# Mutating a minibinder against an EfeO-type cupredoxin-like protein

The target is an EfeO-type cupredoxin-like domain-containing protein from Thalassospira.

Target sequence: MTKFLAVISVLLASAVFSTASHAADTKTIDLVIKDHKFTPAEITIPADTPVILQVKNADAAVEEFDSHDLRREKIIAPGMTAKIKLGPLSAGDYSFMGEFHASTAKGVVHVE

Starting binder sequence: SPALARFLREAAREFAQAVANAVAEALDGDPAKMVMEDDFGPNGDDDSPEARFERRMEDLGNLVGDIIRKKAAQ

Co-folded model of the target and the binder:
């Protein structure tokens, strides 16, 4: 009886915790670097909500996702995808760039 | 100085490209199988050209290390 109740309590607690985590699963937004440009160059995410950017570098040239506003700096090799966690963030606009092609590779995250 | 910053940025870009080319050959030209994860921490506060260069070299080292570990697990 006692061992059976303890096992049920652990399983119920784990299931509740796991369910809550899955209910709050992080939204993923895809971003592609091609021709030294981000597509899309502007994205909108909700305030106070974590989001994952999946940034695929479709160019043959290496690139760096770089943002002082987001406090992220990540080199992305050709053909690879980087998962970059954002937020939770306050409402506002957060610029980013491809540091190795900054004149063309620019974007902004609108947080609402 | 602006000249130093440009030199270090271009050196980092060139070194990163060389590493990426070597990695692509090691993966039989199929890097799409690799998903790189963010380290989840903020980048450093030091924006000096030297500090940015050091962080870029560390980032490349982590990329290479991840690939070696994944290839060793095959």

Every structure here, and every gain, loss or lack of change in binding, is computed rather than measured.

## Step 1: Asn43Arg

We evaluate the binder mutation Asn43Arg, which greatly helps predicted binding. In a binder loop, Asn43 packs against target Arg71, Arg72 and Glu73 and makes a backbone hydrogen bond with the first of these. Arginine keeps those contacts, reaches target His68 and forms salt bridges with target Asp66 and Glu73. Its length and positive charge probably suit this acidic patch. The variant becomes the working design.

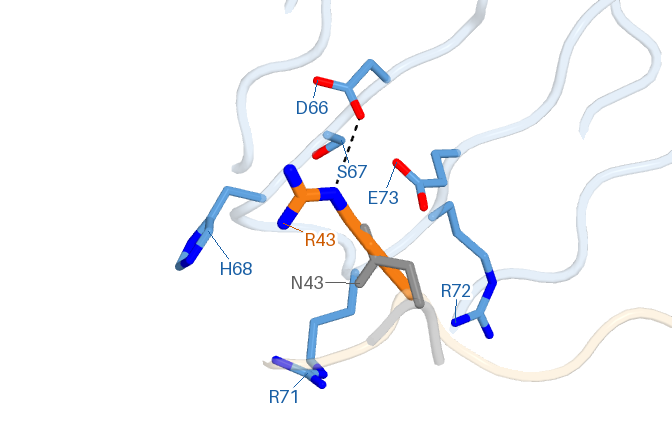
Asn43Arg near target Asp66, His68 and Glu73, with the old side chain gray, the new one orange and target residues blue. Dashes in these pictures mark polar contacts in a single prediction; a bond that most other predictions lack is treated as absent in the text.

## Step 2: Val35Ser and Arg43His

Val35Ser with Arg43His appears detrimental to modelled binding. On the binder's strand, serine gives up most of valine's packing against target Lys83. In the loop, the shorter, mostly neutral histidine keeps the backbone bond to target Arg71 but loses both salt bridges. Either loss could matter, and neither mutation is kept.

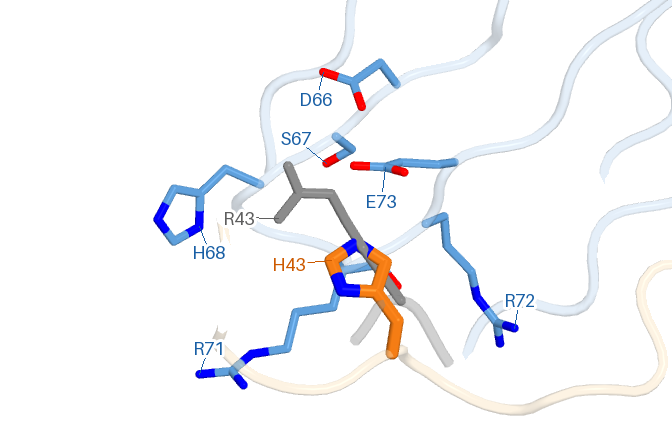
Arg43His beside target Asp66, Arg71 and Glu73.

## Step 3: Leu27Gln

Leu27Gln, compared with the working design, is predicted to roughly preserve affinity. Leu27, in the binder's first helix, has no lasting contact with the target, and glutamine only grazes target Met80. The position seems peripheral, and leucine stays.

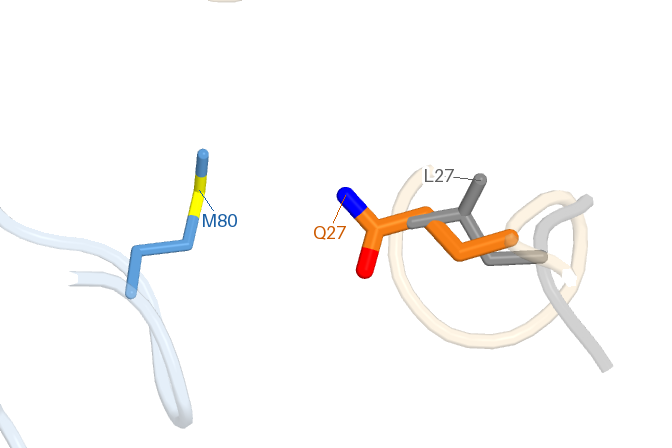
Leu27Gln near target Met80.

## Step 4: Phe40Gln and Arg52His

Under Phe40Gln and Arg52His, the interface is expected to weaken. The binder's loop loses the packing of Phe40 against target Lys74, while its second helix loses the salt bridges from Arg52 to target Glu64, Asp66 and Glu73. We cannot separate the two effects, and both mutations are dropped.

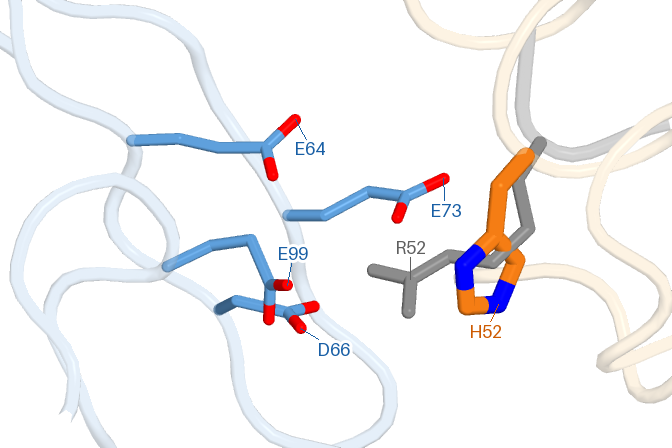
Arg52His with target Glu64, Asp66 and Glu73.

## Step 5: Ala16Phe

Now the Ala16Phe variant versus the working design: the variant is predicted to bind more weakly. From the first helix, both side chains rest against target Val62 and Ile75. With phenylalanine, however, binder Gln17, Arg56 and Leu60 each lose a packing contact, although other contacts form. The large ring may disturb a close fit, and alanine stays.

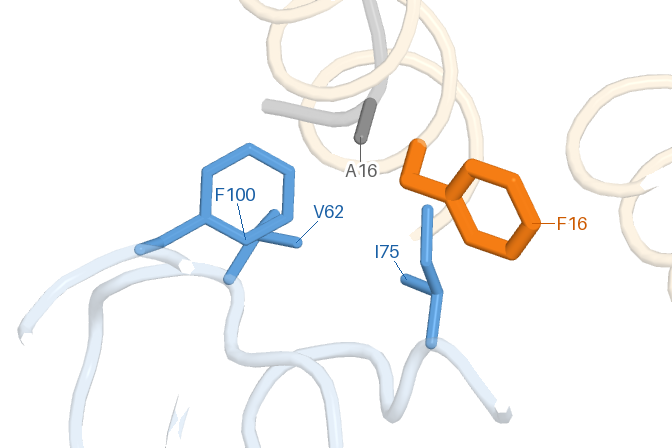
Ala16Phe among target Val62, Ile75 and Phe100.

## Step 6: Lys33Glu and Arg56Met

In silico, Lys33Glu with Arg56Met should sharply lower affinity. Binder loop position 33 makes no persistent target contact with either side chain. In the second helix, methionine still touches target Ile75 but loses arginine's packing and salt bridge with target Glu64. That loss is the likelier cause, though it is not tested alone. The pair is discarded.

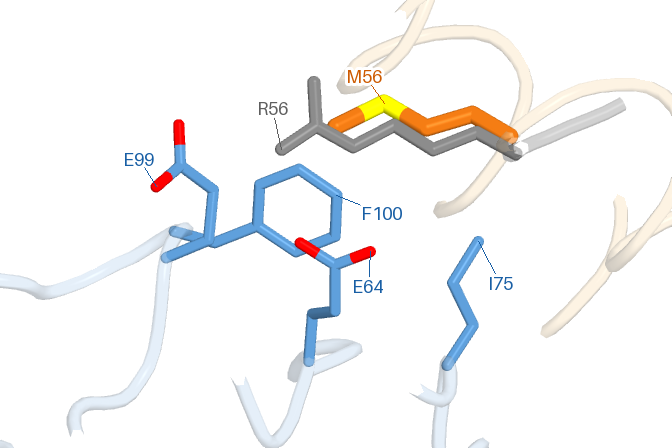
Arg56Met beside target Glu64 and Ile75.

## Step 7: Gln17Ile

We evaluate Gln17Ile, which neither helps nor hurts predicted binding appreciably. Gln17, in the first helix, hydrogen-bonds to the backbone of target Ala60 and Val62. Isoleucine cannot make these bonds and lies against target Pro78 instead, while binder Arg9, Arg13 and Val23 gain contacts. The changes may offset one another. Glutamine stays.

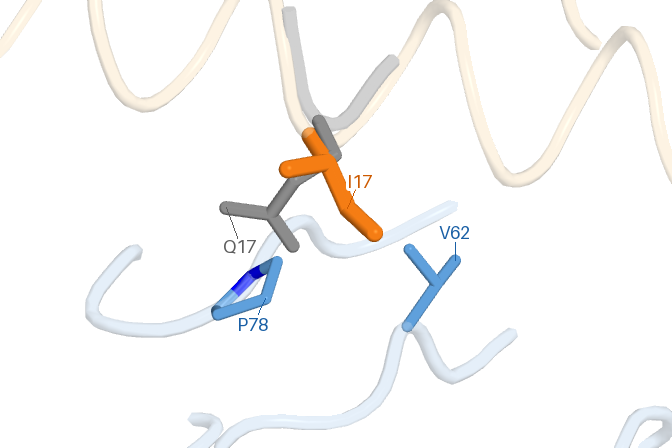
Gln17Ile near target Val62 and Pro78, with the old binder overlaid on the new pose.

## Step 8: Glu37Trp and Arg52Asn

Glu37Trp with Arg52Asn appears highly detrimental to computed binding. The pair removes charges that link the binder's strand to target Lys83 and its second helix to target Glu64, Asp66 and Glu73. The variant cannot be placed reliably on the target, so its contacts are unknown. Neither mutation is kept.

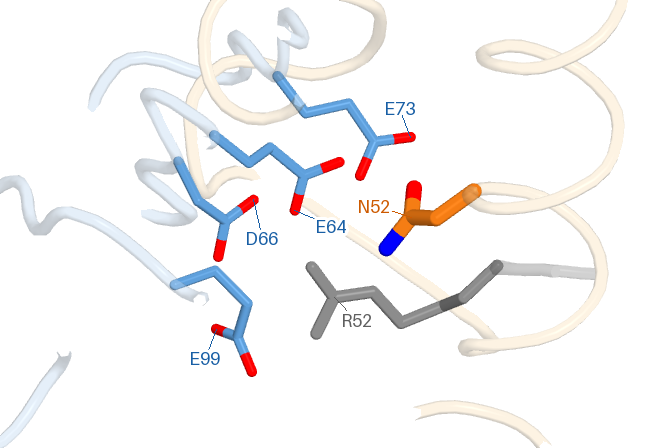
Arg52Asn, overlaid on the earlier pose, near target Glu64, Asp66 and Glu73.

## Step 9: Ala20Leu and Met36Ile

Ala20Leu with Met36Ile, compared with the working design, is predicted to enhance affinity greatly. In the first helix, Ala20 scarcely reaches the target, whereas leucine packs against target Val62 and Ala77, plausibly filling a hydrophobic gap.

On the binder's strand, isoleucine keeps methionine's contact with target Met80 and its backbone bond to target Thr81, and adds another to target Lys83. Beta-branched residues favor strands, which may help this pairing. Neither mutation can take sole credit, and both join the working design.

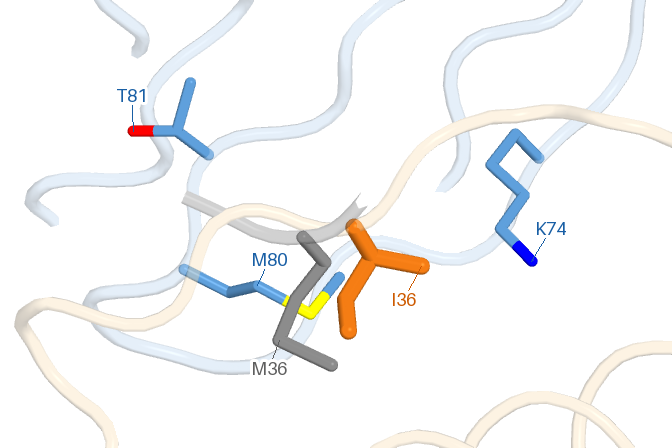
Met36Ile with target Lys74, Met80 and Thr81.

## Step 10: Gln17Asn and Ile36Leu

Under Gln17Asn and Ile36Leu, the modelled interface becomes weaker. The shorter asparagine still bonds to target Val62 but no longer reaches target Ala60 or Ala61. Leucine preserves isoleucine's contacts, although nearby binder Asp38 loses its salt bridge with target Arg72. Either mutation could contribute, and both are dropped.

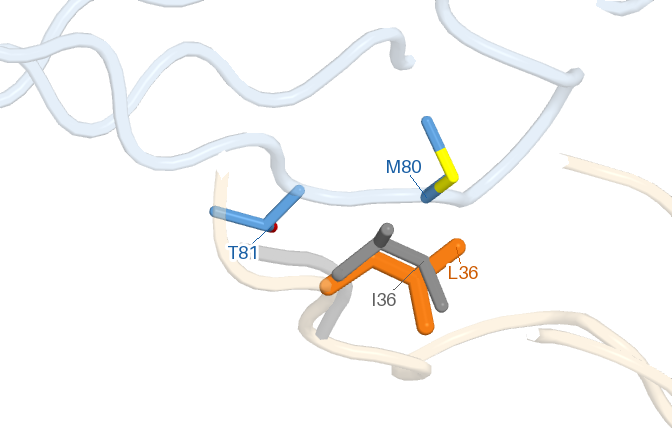
Ile36Leu near target Met80 and Thr81, with the old binder overlaid on the new pose.

## Step 11: Arg43Tyr and Leu60Lys

Next, Arg43Tyr with Leu60Lys versus the working design: the variant is expected to bind far more weakly. Tyrosine lacks the charge that pairs Arg43 with target Asp66, and lysine puts a charge in the second helix where leucine brushes the hydrophobic target Ile75. Both are plausible costs, but no dependable structure confirms them. The working design stands.

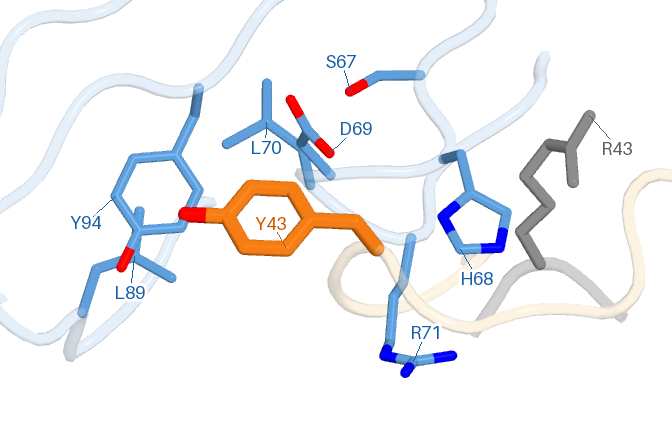
Arg43Tyr, overlaid on the earlier pose, near target Ser67, His68 and Arg71.

## Step 12: Arg52Tyr

In silico, Arg52Tyr should lower affinity considerably. At this stage binder Arg52 forms salt bridges with target Asp66 and Glu99. A bulky, rigid ring may fit poorly among these acidic side chains, though the variant's placement is too uncertain to show it. Tyrosine is not adopted.

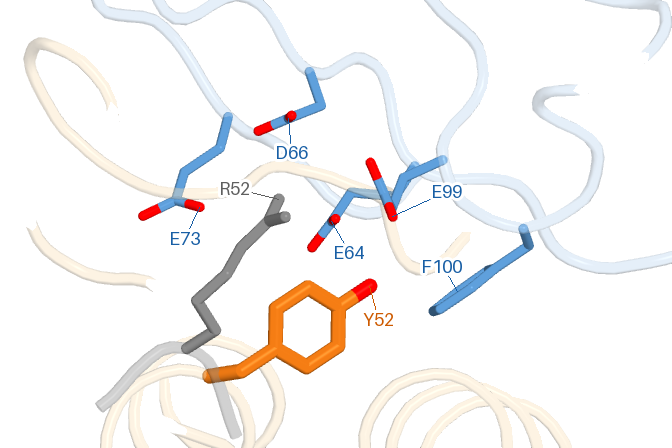
Arg52Tyr, overlaid on the earlier pose, near target Glu64, Asp66 and Glu99.

## Step 13: Phe40Ile

We evaluate Phe40Ile, which leaves predicted binding about the same. Binder Phe40 now only skims target Arg72 and Lys74, and isoleucine holds no stable contact. The ring seems to contribute little in this design, which remains unchanged.

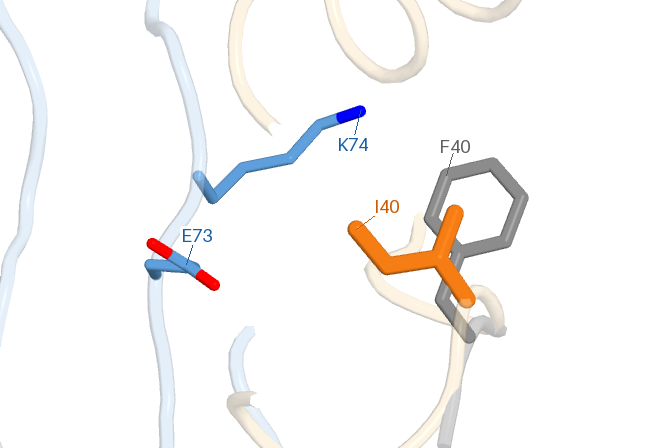
Phe40Ile near target Glu73 and Lys74.

## Step 14: Gly29Ile and Arg52Gln

Gly29Ile with Arg52Gln appears beneficial to modelled binding. In a binder loop, isoleucine lightly touches target Met80, where glycine has no lasting contact. Glutamine gives up both of arginine's salt bridges, and packing around target Pro78 to Met80 shifts, with gains and losses. These contacts do not explain the improvement, but they suggest that binder position 52 need not be charged. Both mutations enter the working design.

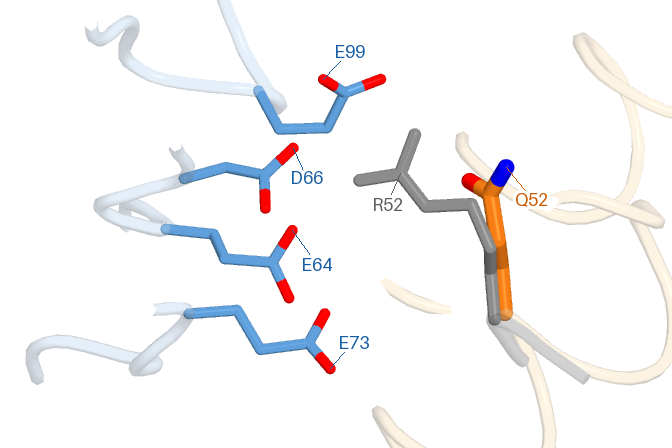
Arg52Gln with target Glu64, Asp66, Glu73 and Glu99.

## Step 15: Glu37Asp and Arg43Asn

Glu37Asp with Arg43Asn, compared with the working design, is predicted to reduce affinity severely. Aspartate shortens a strand side chain that rests on target Lys83, and asparagine removes the charge facing target Asp66. No reliable complex emerges, but reversing step 1 is a likely cause. The pair is discarded.

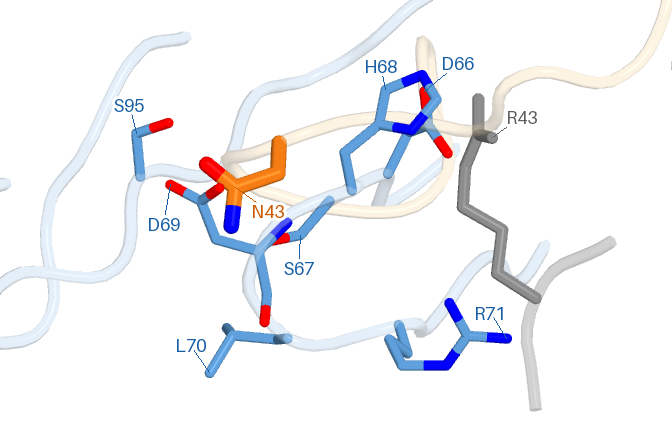
Arg43Asn, overlaid on the earlier pose, near target Asp66, His68 and Arg71.

## Step 16: Arg43Ala and Leu63Phe

Under Arg43Ala and Leu63Phe, the interface is expected to become much weaker. Alanine cannot reproduce arginine's salt bridge to target Asp66 or its hydrogen bond to target His68. Phenylalanine may also crowd the spot where Leu63, in the second helix, meets target Ile75. The new contacts cannot be determined, and neither mutation is kept.

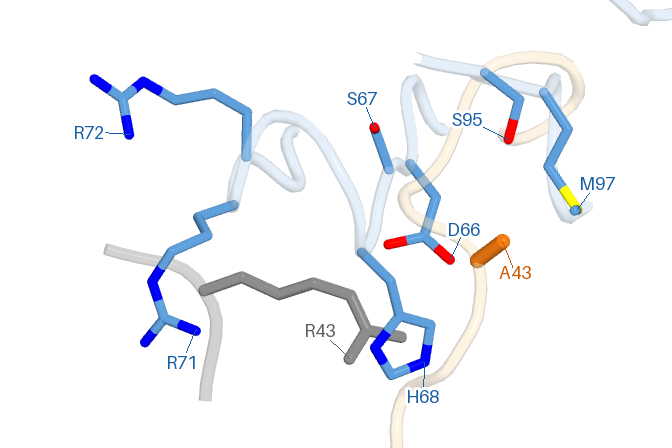
Arg43Ala, overlaid on the earlier pose, near target Asp66, His68 and Arg71.

## Step 17: Asp47Ala and Ile67Leu

Now Asp47Ala with Ile67Leu versus the working design: the variant's computed binding is far weaker. Alanine removes a hydrogen bond from the binder's loop to target His68. In the second helix, leucine contacts target Met80 as isoleucine does, while several contacts rearrange elsewhere. The lost hydrogen bond may matter, but so may leucine's different shape. Both mutations are dropped.

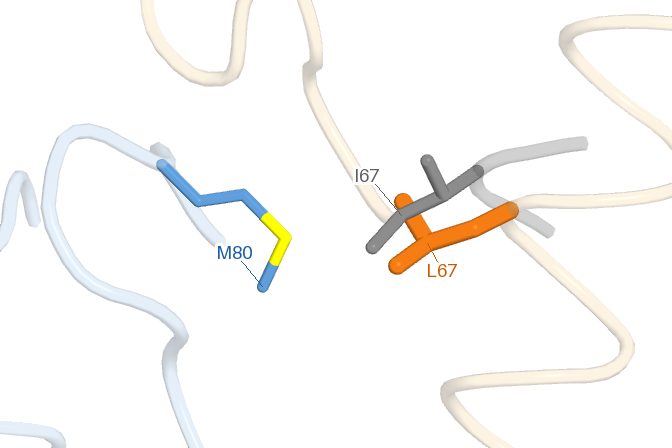
Ile67Leu beside target Met80.

## Step 18: Asn21Trp and Arg56Gln

In silico, Asn21Trp with Arg56Gln should lower affinity drastically. Tryptophan adds bulk where the first helix just grazes target Pro78, and glutamine cannot maintain arginine's salt bridges with target Glu64 and Glu99. The resulting geometry is uncertain. Together with step 6, this points toward a need for binder Arg56, although neither step isolates it. The working design stands.

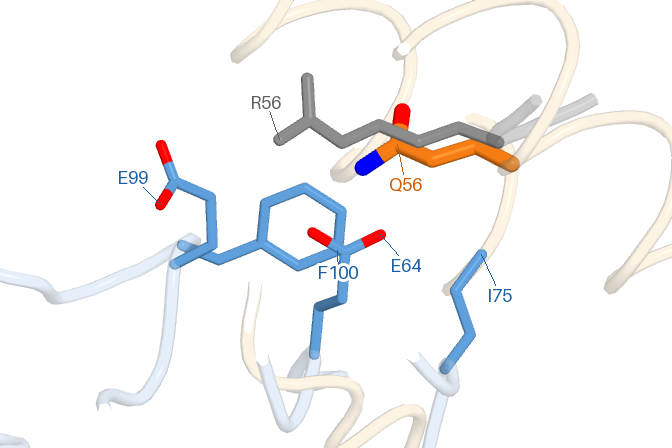
Arg56Gln, overlaid on the earlier pose, near target Glu64, Glu99 and Phe100.

## Step 19: Gln17Val and Leu20Tyr

We evaluate Gln17Val with Leu20Tyr, which greatly hurts predicted binding. Valine cannot make glutamine's hydrogen bonds, and tyrosine enlarges a side chain already nestled against target Val62, Ala77 and Pro78. Since isoleucine is tolerated at binder position 17 in step 7, crowding by tyrosine seems likelier, though there is no trustworthy structure to check. Neither mutation is kept.

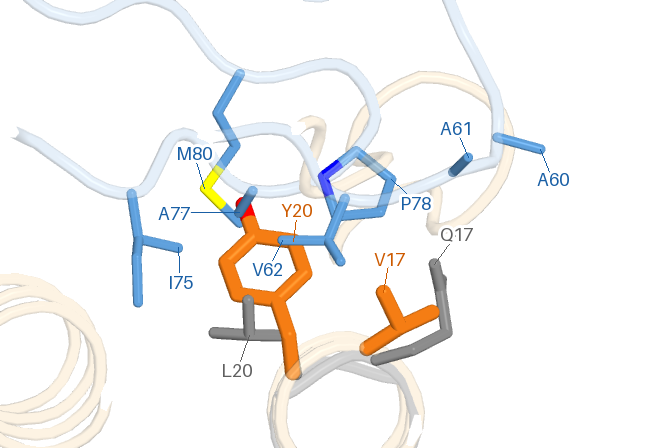
Leu20Tyr and Gln17Val, overlaid on the earlier pose, near target Ala60, Val62, Ala77 and Pro78.

## The resulting design

The best design is that of step 14, carrying Ala20Leu, Gly29Ile, Met36Ile, Asn43Arg and Arg52Gln. It is predicted to bind far better than the start, and its interface is modelled with confidence.

Final binder sequence: SPALARFLREAAREFAQAVLNAVAEALDIDPAKMVIEDDFGPRGDDDSPEAQFERRMEDLGNLVGDIIRKKAAQ

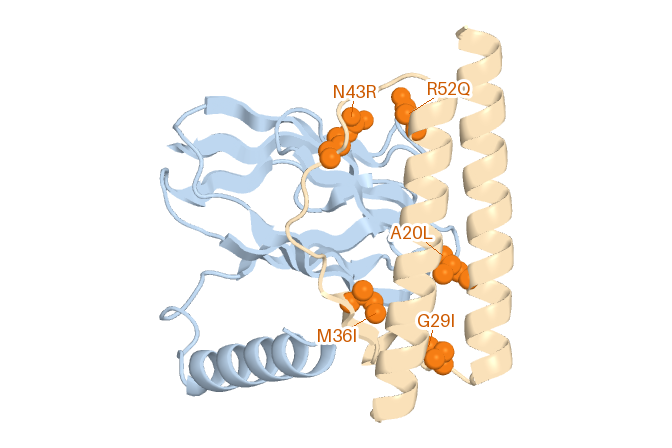
The final complex, with the target pale blue, the binder pale orange and side chains that differ from the start as orange spheres.

## What this target wants from a binder

The predictions most clearly favor arginine at binder position 43, reaching target Asp66 and His68. They also support Arg56 facing target Glu64 and Glu99, and Asp47 beside target His68, though that evidence comes from paired mutations.

Along the first helix, they favor a small residue at 16 and a medium aliphatic one at 20, against the target's nonpolar surface around Val62. Position 17 accepts hydrogen-bonding glutamine or, in the design tested, isoleucine. On the binder's strand, beta-branched Val35 and Ile36 appear suited to pairing alongside target Thr81 and Lys83.

The predictions argue against aromatic rings at binder positions 16 and 52, and probably 20, and against giving up either Arg43 or Arg56. Glutamine at 52 is acceptable, at least alongside Ile29, while positions 27 and 40 each tolerate the single mutation tried there.